Side-chain replacements in a minibinder for methionine–tRNA ligase

The target is a bacterial methionine–tRNA ligase, the enzyme that attaches methionine to its tRNA. The sequence used here may cover only one domain: MSEAGKTEPVVPHPPTPPAAPAQAAQATIEDFQRLAFRVGIITAAADHPNADRLLVLTVDIGEGQPRQVVAGIRGSYEAASLVGKHVVVVANLKPAMLRGVESQGMVLAASDGTSLVLVSPEKPVPAGRPVK

The starting design is a minibinder of 73 residues: MIEIDLSPIDFVRLIMQFGAAQGIKTAREAFEAFLRWLRANGLSIVKEEEVRREVEEMREDVEEFLRENAPDQ

Co-folded model of the target and the binder:
């Protein structure tokens, strides 16, 4: 850190810390705000053509066209049971090819020790609303 | 140490994003660097060996992501 002349501004800021879990290190509100969490509604779901543990989800997050999201929940959910479910989507990840299918986000799930359980709003919320 | 229990495919997505941001070029290096970063922050992975296997099986997907999303310049 060096002091700039007499104009301001700027104290050099520290390196951006990695996002930290609340228990290991405290996160700032700015760390949290870097992720775009949105409510999504699953409008279609199918088995992944190339992977036994993956589902391919079609998820409405209020953008005028749905997202395709690949999720590792097939051992915990059957595709047919998912249509209409509300989920929380991480919406600002770069798209990736996952076993030959493009994924445009990530749905949140919690483990109960043996199965994955989708994270969902307790009450209905429109697709695309931010989760804060 | 806090253990994180996500599906293996979710870890692969996180490893892709982490590795690309670091300019890492191989799947193995991205995975190992992600593990070191987790440990430095008091975290570990439940089923680490299953995640390692998934990263290896998806090496081409991971490495394509790393090439396409490398830091510019």
């Amino acid at each position: 850190m060096s002091e700039a002349g007499k104009t301001e501004p700027v104290v050099p800021h520290p390196p951006t810390p990695p996002a930290a879990p609340a228990q290991a290190a405290q996160a700032t509100i700015e760390d949290f705000q870097r992720l775009a969490f949105r409510v999504g509604i699953i409008t279609a779901a199918a088995d992944h053509p190339n992977a036994d543990r993956l589902l391919v989800l079609t998820v409405d997050i209020g953008e005028g066209q749905p997202r395709q999201v690949v999720a590792g929940i097939r051992g915990s959910y059957e595709a047919a049971s998912l249509v209409g479910k509300h989920v929380v989507v991480v919406a600002n990840l770069k798209p990736a090819m996952l076993r030959g299918v493009e994924s445009q986000g990530m749905v949140l799930a919690a483990s109960d020790g043996t199965s994955l359980v989708l994270v969902s709003p307790e009450k209905p919320v429109p697709a695309g609303r931010p989760v804060k | 140490m806090i253990e994180i229990d996500l599906s293996p495919i979710d870890f692969v997505r996180l490893i892709m994003q982490f590795g690309a941001a670091q300019g890492i070029k191989t799947a193995r290096e991205a995975f190992e660097a992600f593990l070191r970063w987790l440990r430095a922050n008091g975290l570990s992975i439940v089923k680490e060996e299953e995640v390692r296997r998934e990263v290896e099986e998806m090496r081409e997907d991971v490495e394509e992501f790393l090439r396409e999303n490398a830091p510019d310049q």

The site centers on target residues L93 to M106, a stretch of loop and strand that offers nonpolar side chains, exposed backbone and the positive charges of K94 and R99. The binder's first and third helices lie against it. All structures and outcomes here are computed, not measured: effects on binding are predictions made by scoring modelled interfaces. Each round starts from the best design so far, called the parent sequence, and is compared with it.

Round 1 tries I9T/L14Y/D61Y. Binder I9 rests against target L54 and L98, and binder L14 grazes target M106. Binder D61 contacts target M97 and hydrogen-bonds to the backbone of target R99. The variant ranks far worse and has no reliable modelled pose. A lost nonpolar contact and a lost acidic group are both plausible causes, but the replacements cannot be judged separately.

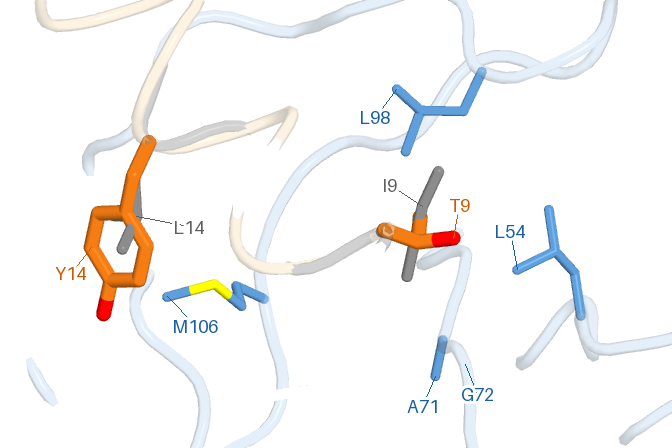
Binder replacements L14Y and I9T are laid onto the parent's pose near target L54, L98 and M106, with old side chains gray, new ones orange and target residues blue. The close-ups each come from a single predicted structure, whose polar contacts are dashed; the text goes by what most predictions agree on, which may be fewer bonds.

Round 2 makes D61N/N69Q in the third helix, where D61 meets the backbone of target R99 and N69 lies against target K94. The pair is predicted to weaken binding, and the binder's placement becomes uncertain. Asparagine keeps the size of aspartate but drops its charge, which may make it a poorer partner for the target backbone.

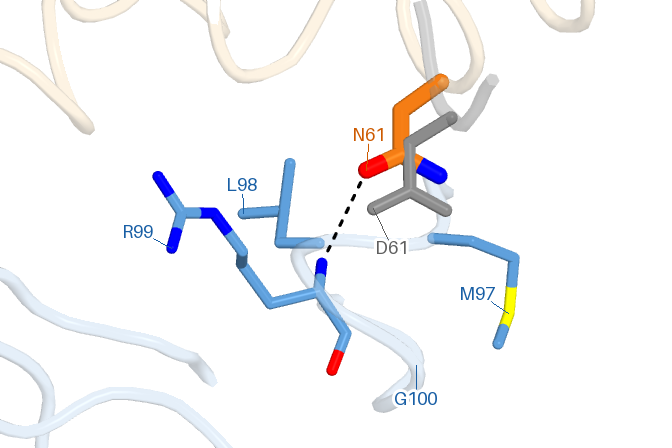
Binder D61N is shown with target M97, L98, R99 and G100.

In round 3, Q17E/F65H alters binder Q17, which touches target L93, and binder F65, which covers target K94, P95 and A96. Predicted affinity is lower, with no dependable pose to inspect. Both replacements add polarity over a largely nonpolar surface, which could make it costlier to exclude water.

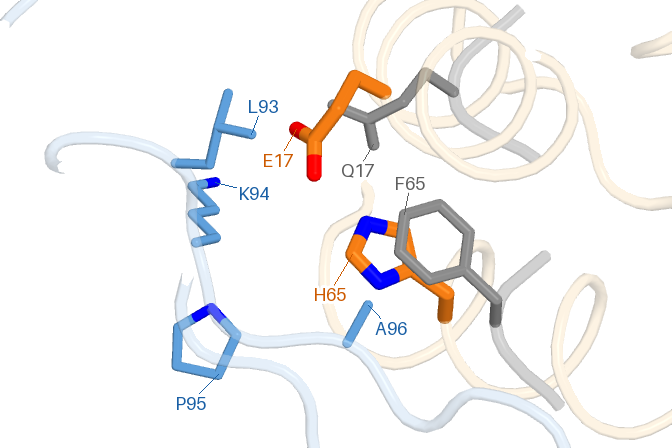
Binder F65H and Q17E appear beside target L93, K94, P95 and A96.

Round 4 tests D10G/R13H. Binder D10 leans on target M106. Binder R13 lies across target L93, A96 and L98, and hydrogen-bonds to target S103 and the backbone of K94 and G105. The variant is inferior by the score. In a shifted pose, G10 hardly reaches target M106, while H13 contacts only target A96 and M106. Binder Q17 gains a hydrogen bond to the target K94 backbone, and binder M16 loses target A96. Histidine seems too short to maintain arginine's hydrogen bonds, and glycine may also loosen the helix.

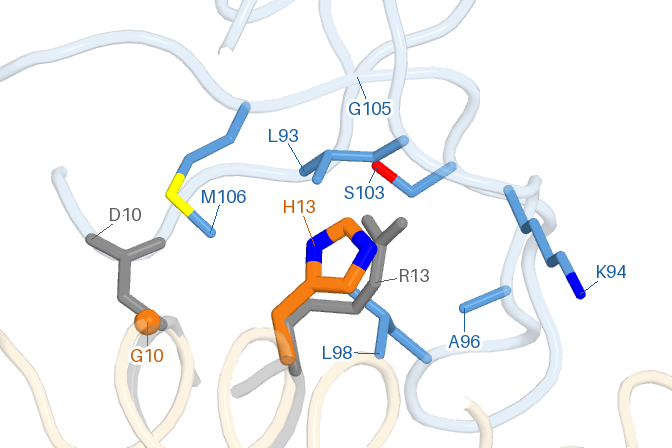
Binder R13H and D10G are drawn with target residues including K94, A96, S103 and M106.

Round 5 introduces I2D/R13P, pairing a position that only brushes target A24 with that same well-connected arginine. This is predicted to be harmful, and no clear pose emerges. Proline lacks a backbone amide hydrogen and tends to disrupt helices, so it may distort the first helix as well as remove arginine's contacts.

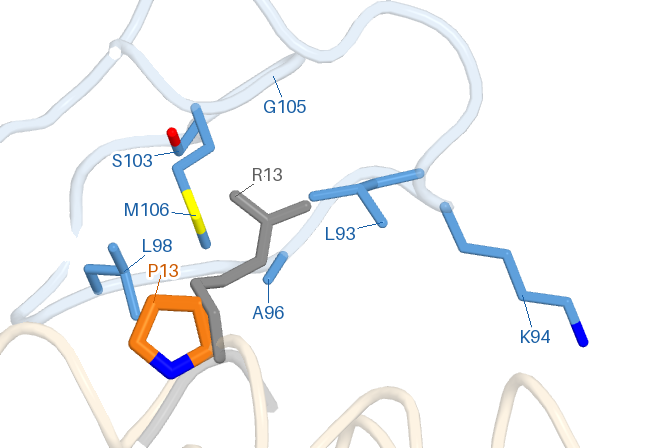
Binder R13P is shown among target L93, K94, A96, L98, S103, G105 and M106.

Round 6 applies I9N/D61S to the isoleucine beside target L54 and L98 and the aspartate beside target M97 and R99. Predicted affinity is much lower, and the binder cannot be placed with confidence. As in round 1, position 9 turns polar while position 61 loses its acid, so either could be responsible.

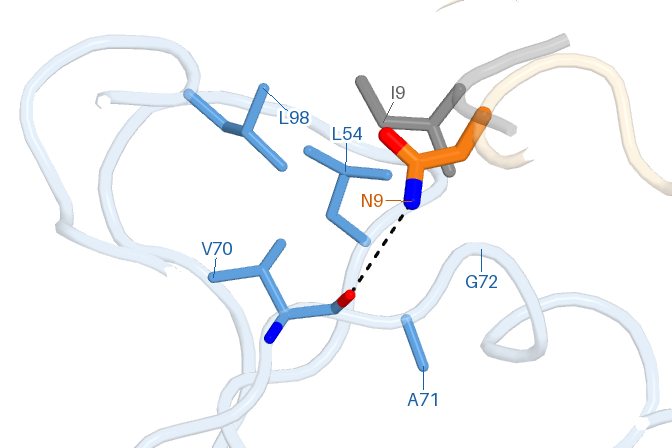
Binder I9N appears with target L54, V70, A71, G72 and L98.

In round 7 the replacements are M16F/D61F. Binder M16 sits against target A96 and L98, while D61 holds its hydrogen bond to target R99. The result ranks far below the parent sequence and lacks a trustworthy pose. A rigid ring may fit badly where flexible methionine lies, and a phenylalanine side chain at 61 cannot supply that hydrogen bond.

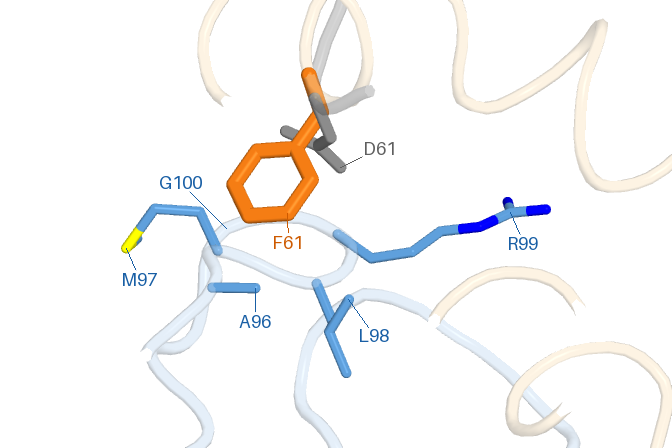
Binder D61F is laid onto the parent's pose beside target A96 through G100.

Round 8 combines Q17R/N41L/M58H. Binder Q17 contacts target L93, N41 skims target P21 and A24, and M58 presses on target L98 and R99. The combination is predicted to weaken binding greatly, leaving the pose unresolved. An added positive charge near target K94 may be unfavorable, though there are no new contacts to confirm this.

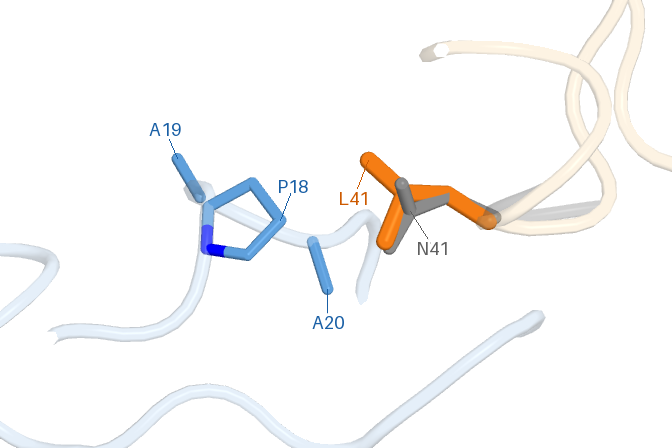
Binder N41L is overlaid on the parent's pose near target P18, A19 and A20.

Round 9 tries D5S/D61N. Binder D5, in a loop, touches and hydrogen-bonds to target S111, and D61 bonds to the target R99 backbone. The variant ranks worse, without a reliable pose. D61N has now lost ground with two different partners, which suggests that the charge matters but does not isolate it.

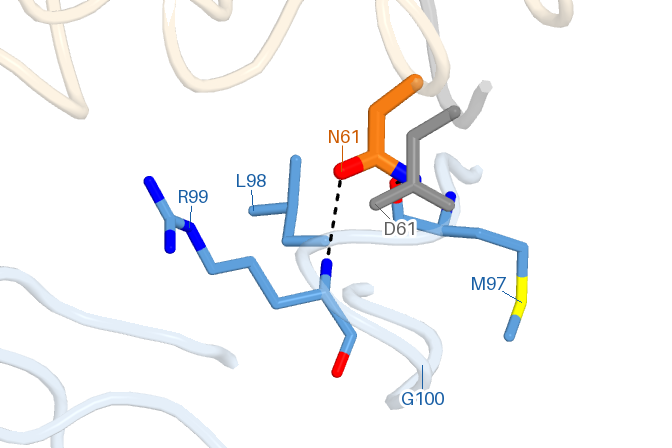
Binder D61N is drawn next to target M97 through G100.

Round 10 makes L6M/D61V, changing a loop leucine that lightly touches target A109 along with the aspartate at target M97 and R99. By the score it is far inferior, and its placement is uncertain. Valine has no hydrogen-bonding side chain, and its branching suits helices poorly, so it is the likelier cause.

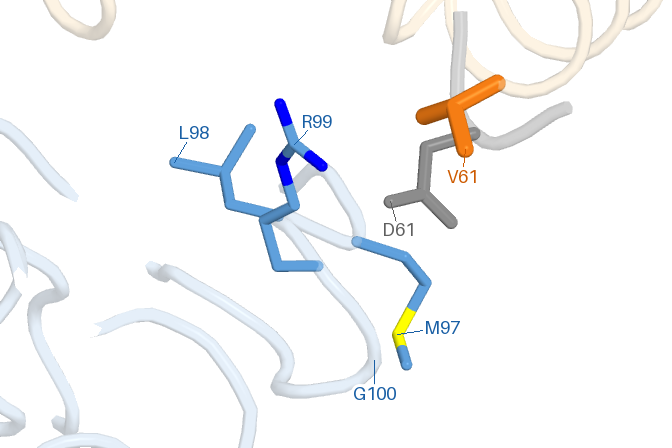
Binder D61V is shown with target M97, L98, R99 and G100.

Round 11 tests M58T/D61E. Binder M58 lies on target L98 and R99, about one helical turn from D61 and its contacts with target M97 and R99. The pair is predicted to strengthen binding, and the variant becomes the parent sequence. T58 touches only target R99, but E61 lies along target M97, L98 and R99 and hydrogen-bonds to the backbone of both R99 and G100. Binder N69 also gains a hydrogen bond to target K94. Glutamate keeps the charge that every earlier replacement at 61 removed, and its extra carbon probably improves its reach. T58 may contribute too.

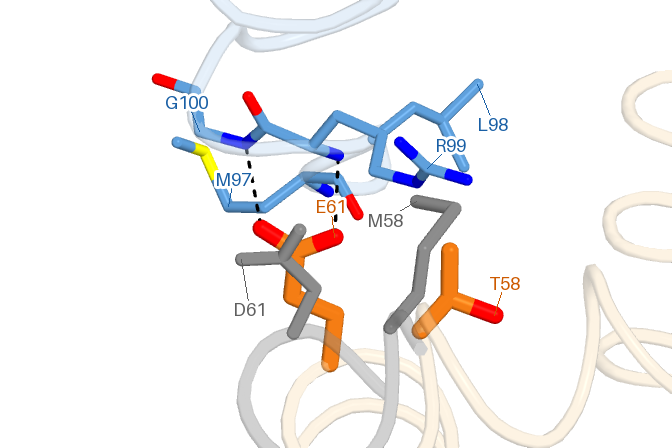
Binder D61E and M58T appear alongside target M97 through G100.

Round 12 introduces R13Y/L14M/E54Y. In the new parent sequence, R13 contacts target L93, A96, L98 and M106 and bonds to the K94 backbone. Binder L14 touches target M106, and E54 forms a salt bridge with target R99. Predicted affinity is much higher, so all three replacements are carried forward. Y13 keeps arginine's contacts, adds target G105, and hydrogen-bonds to the backbone of target K94, S103 and G105. M14 stays on target M106, whereas Y54 gives up the salt bridge and merely grazes target R53. Binder Q17 gains a hydrogen bond to the target K94 backbone as N69 loses its bond to that residue. Y13 is the likeliest source of the gain, since it offers both a ring for the nonpolar surface and a hydroxyl for the backbone, but it is not tested alone.

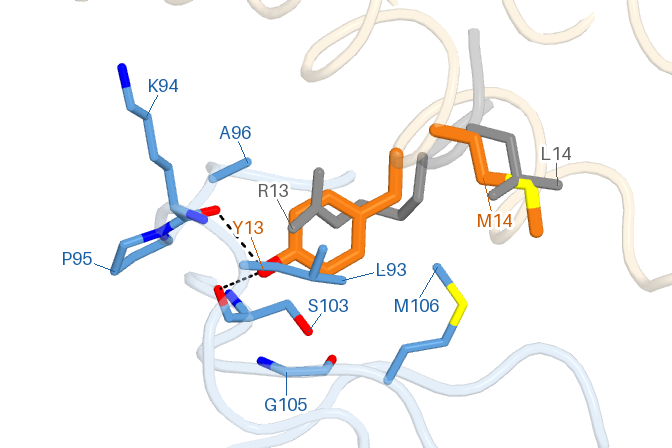
Binder R13Y and L14M are shown with target residues including L93, K94, S103, G105 and M106.

In round 13, Y13L/N69D replaces that tyrosine, with its packing and backbone bonds, and the asparagine resting on target K94. The variant ranks far worse and has no dependable pose. Leucine is nonpolar but has neither ring nor hydroxyl, which suggests that hydrophobicity alone is insufficient at 13, although N69D may share the cost.

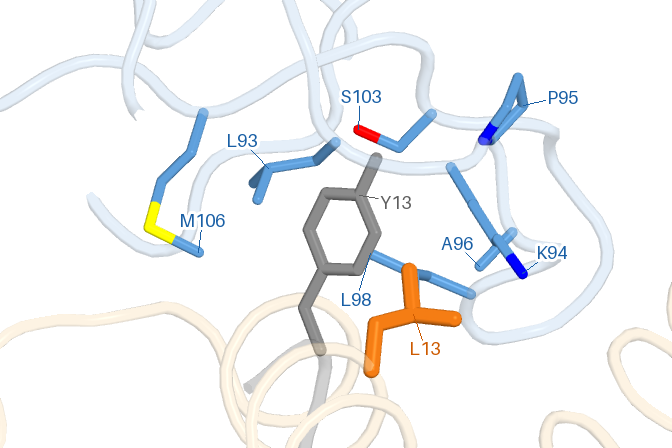
Binder Y13L is laid onto the parent's pose near target L93, K94, A96, S103 and M106.

Round 14 applies F65L/N69E, where binder F65 covers target K94 and A96 and N69 also meets K94. The change is predicted to be very harmful, and the pose is unresolved. Any attraction between glutamate and the target lysine is evidently not enough. Together with round 3, this hints that the phenyl ring at 65 is hard to replace.

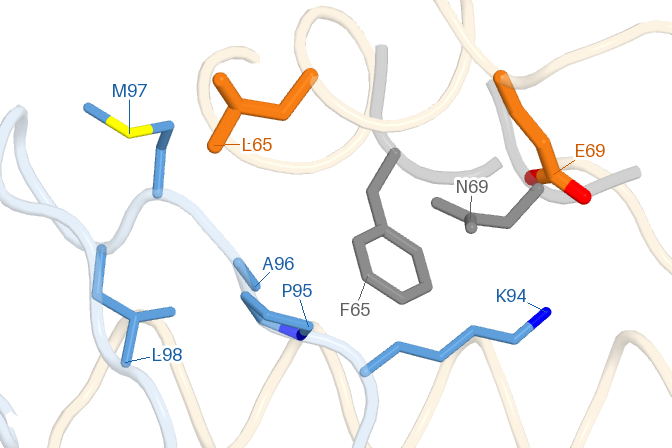
Binder F65L and N69E are overlaid on the parent's pose beside target K94 through L98.

Round 15 combines L6Y/Y13E/A40M. Binder L6 brushes target A109 and L116, Y13 spans the surface between target L93 and M106, and A40 has no consistent target contact. Predicted affinity falls steeply, and the binder is not reliably placed. Glutamate at 13 would put a charge among nonpolar side chains and backbone carbonyls, a probable mismatch, though the two bulkier replacements could also interfere.

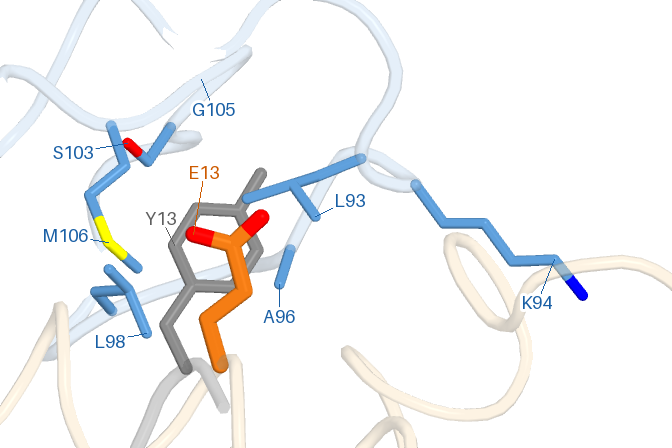
Binder Y13E is laid onto the parent's pose among target L93, K94, A96, L98, S103, G105 and M106.

Round 16 tries L6M/L43H. Binder L6 makes only glancing contact with target A109 and L116, as L43 does with target A24. The pair is predicted to be harmless, ranking about level with the parent sequence, which is retained. Neither new residue holds a steady contact with the target, so both positions seem peripheral. This also points toward D61V as the problem in round 10, albeit in a different parent.

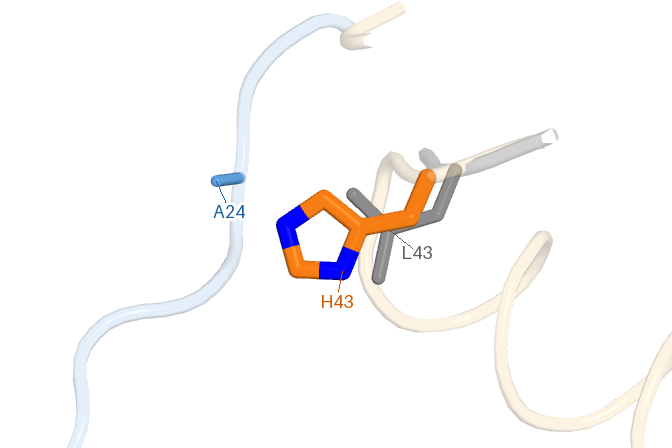
Binder L43H is drawn with target A24.

Round 17 makes S7A/Y54E. Binder S7 sits against target G72, and Y54 scarcely reaches target R53. The variant ranks better and becomes the parent sequence. The pose shifts, A7 stays against target G72, and E54 recovers its salt bridge with target R99. That restored charge pair is a plausible reason, and would mean that round 12 gained despite E54Y. Alanine may also suit the close approach to the target glycine.

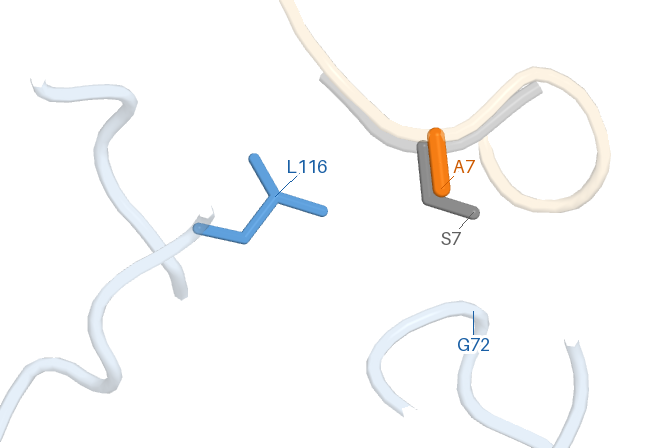
Binder S7A appears near target G72 and L116.

Round 18 tests D5N/E54R, changing the aspartate bonded to target S111 and the glutamate paired with target R99. It is predicted to weaken binding, so the parent sequence stands. In a shifted pose, N5 keeps the contact and hydrogen bond with target S111, while R54 loses the salt bridge and sits close to the positive target R53. The charge reversal is therefore the more likely cause.

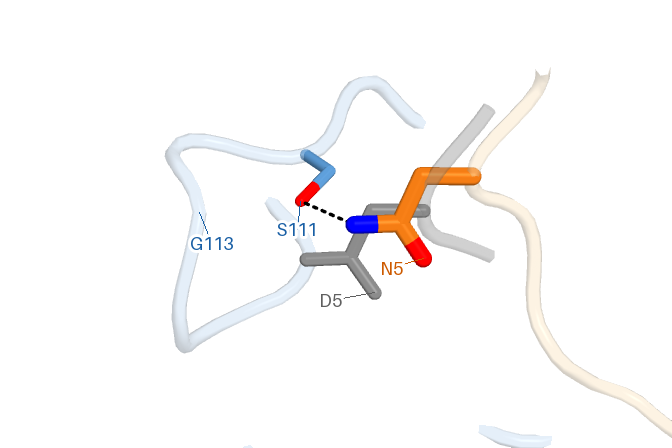
Binder D5N is shown with target S111 and G113.

The best design overall comes from round 17. It differs from the start by S7A/R13Y/L14M/M58T/D61E, ranks far better than the start, and has a confidently predicted interface.

Its sequence is: MIEIDLAPIDFVYMIMQFGAAQGIKTAREAFEAFLRWLRANGLSIVKEEEVRREVEETREEVEEFLRENAPDQ

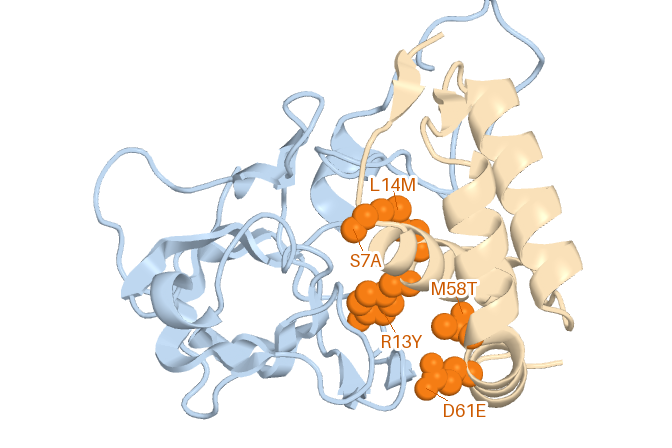
The whole final complex is shown with the target pale blue, the binder pale orange and the side chains that differ from the start as orange spheres.

Against this target, the predictions favor a binder that covers the nonpolar patch around target L93, A96, L98 and M106 while hydrogen-bonding to the nearby backbone. On the binder's first helix, tyrosine at 13 does both. It is supported by nonpolar I9, M14 and M16, and by Q17, which bonds to the target K94 backbone. On the third helix, the predictions favor glutamate at 61 to reach the backbone of target R99 and G100, acids at 54 and 57 to pair with target R99, and phenylalanine at 65 over target K94 and A96. At the edges, the best design has a hydrogen-bonding residue at 5 and a small one at 7. Its W37 lies on target P12 to P15, though W37, like E57, is never varied.

The predictions disfavor uncharged residues at binder position 61, a positive charge at 54, polar residues at 9, smaller residues at 65, and histidine, proline, leucine or glutamate at 13. Because every round changes more than one residue, these preferences are inferences, best supported at 13 and 61, where several variants and the modelled contacts agree.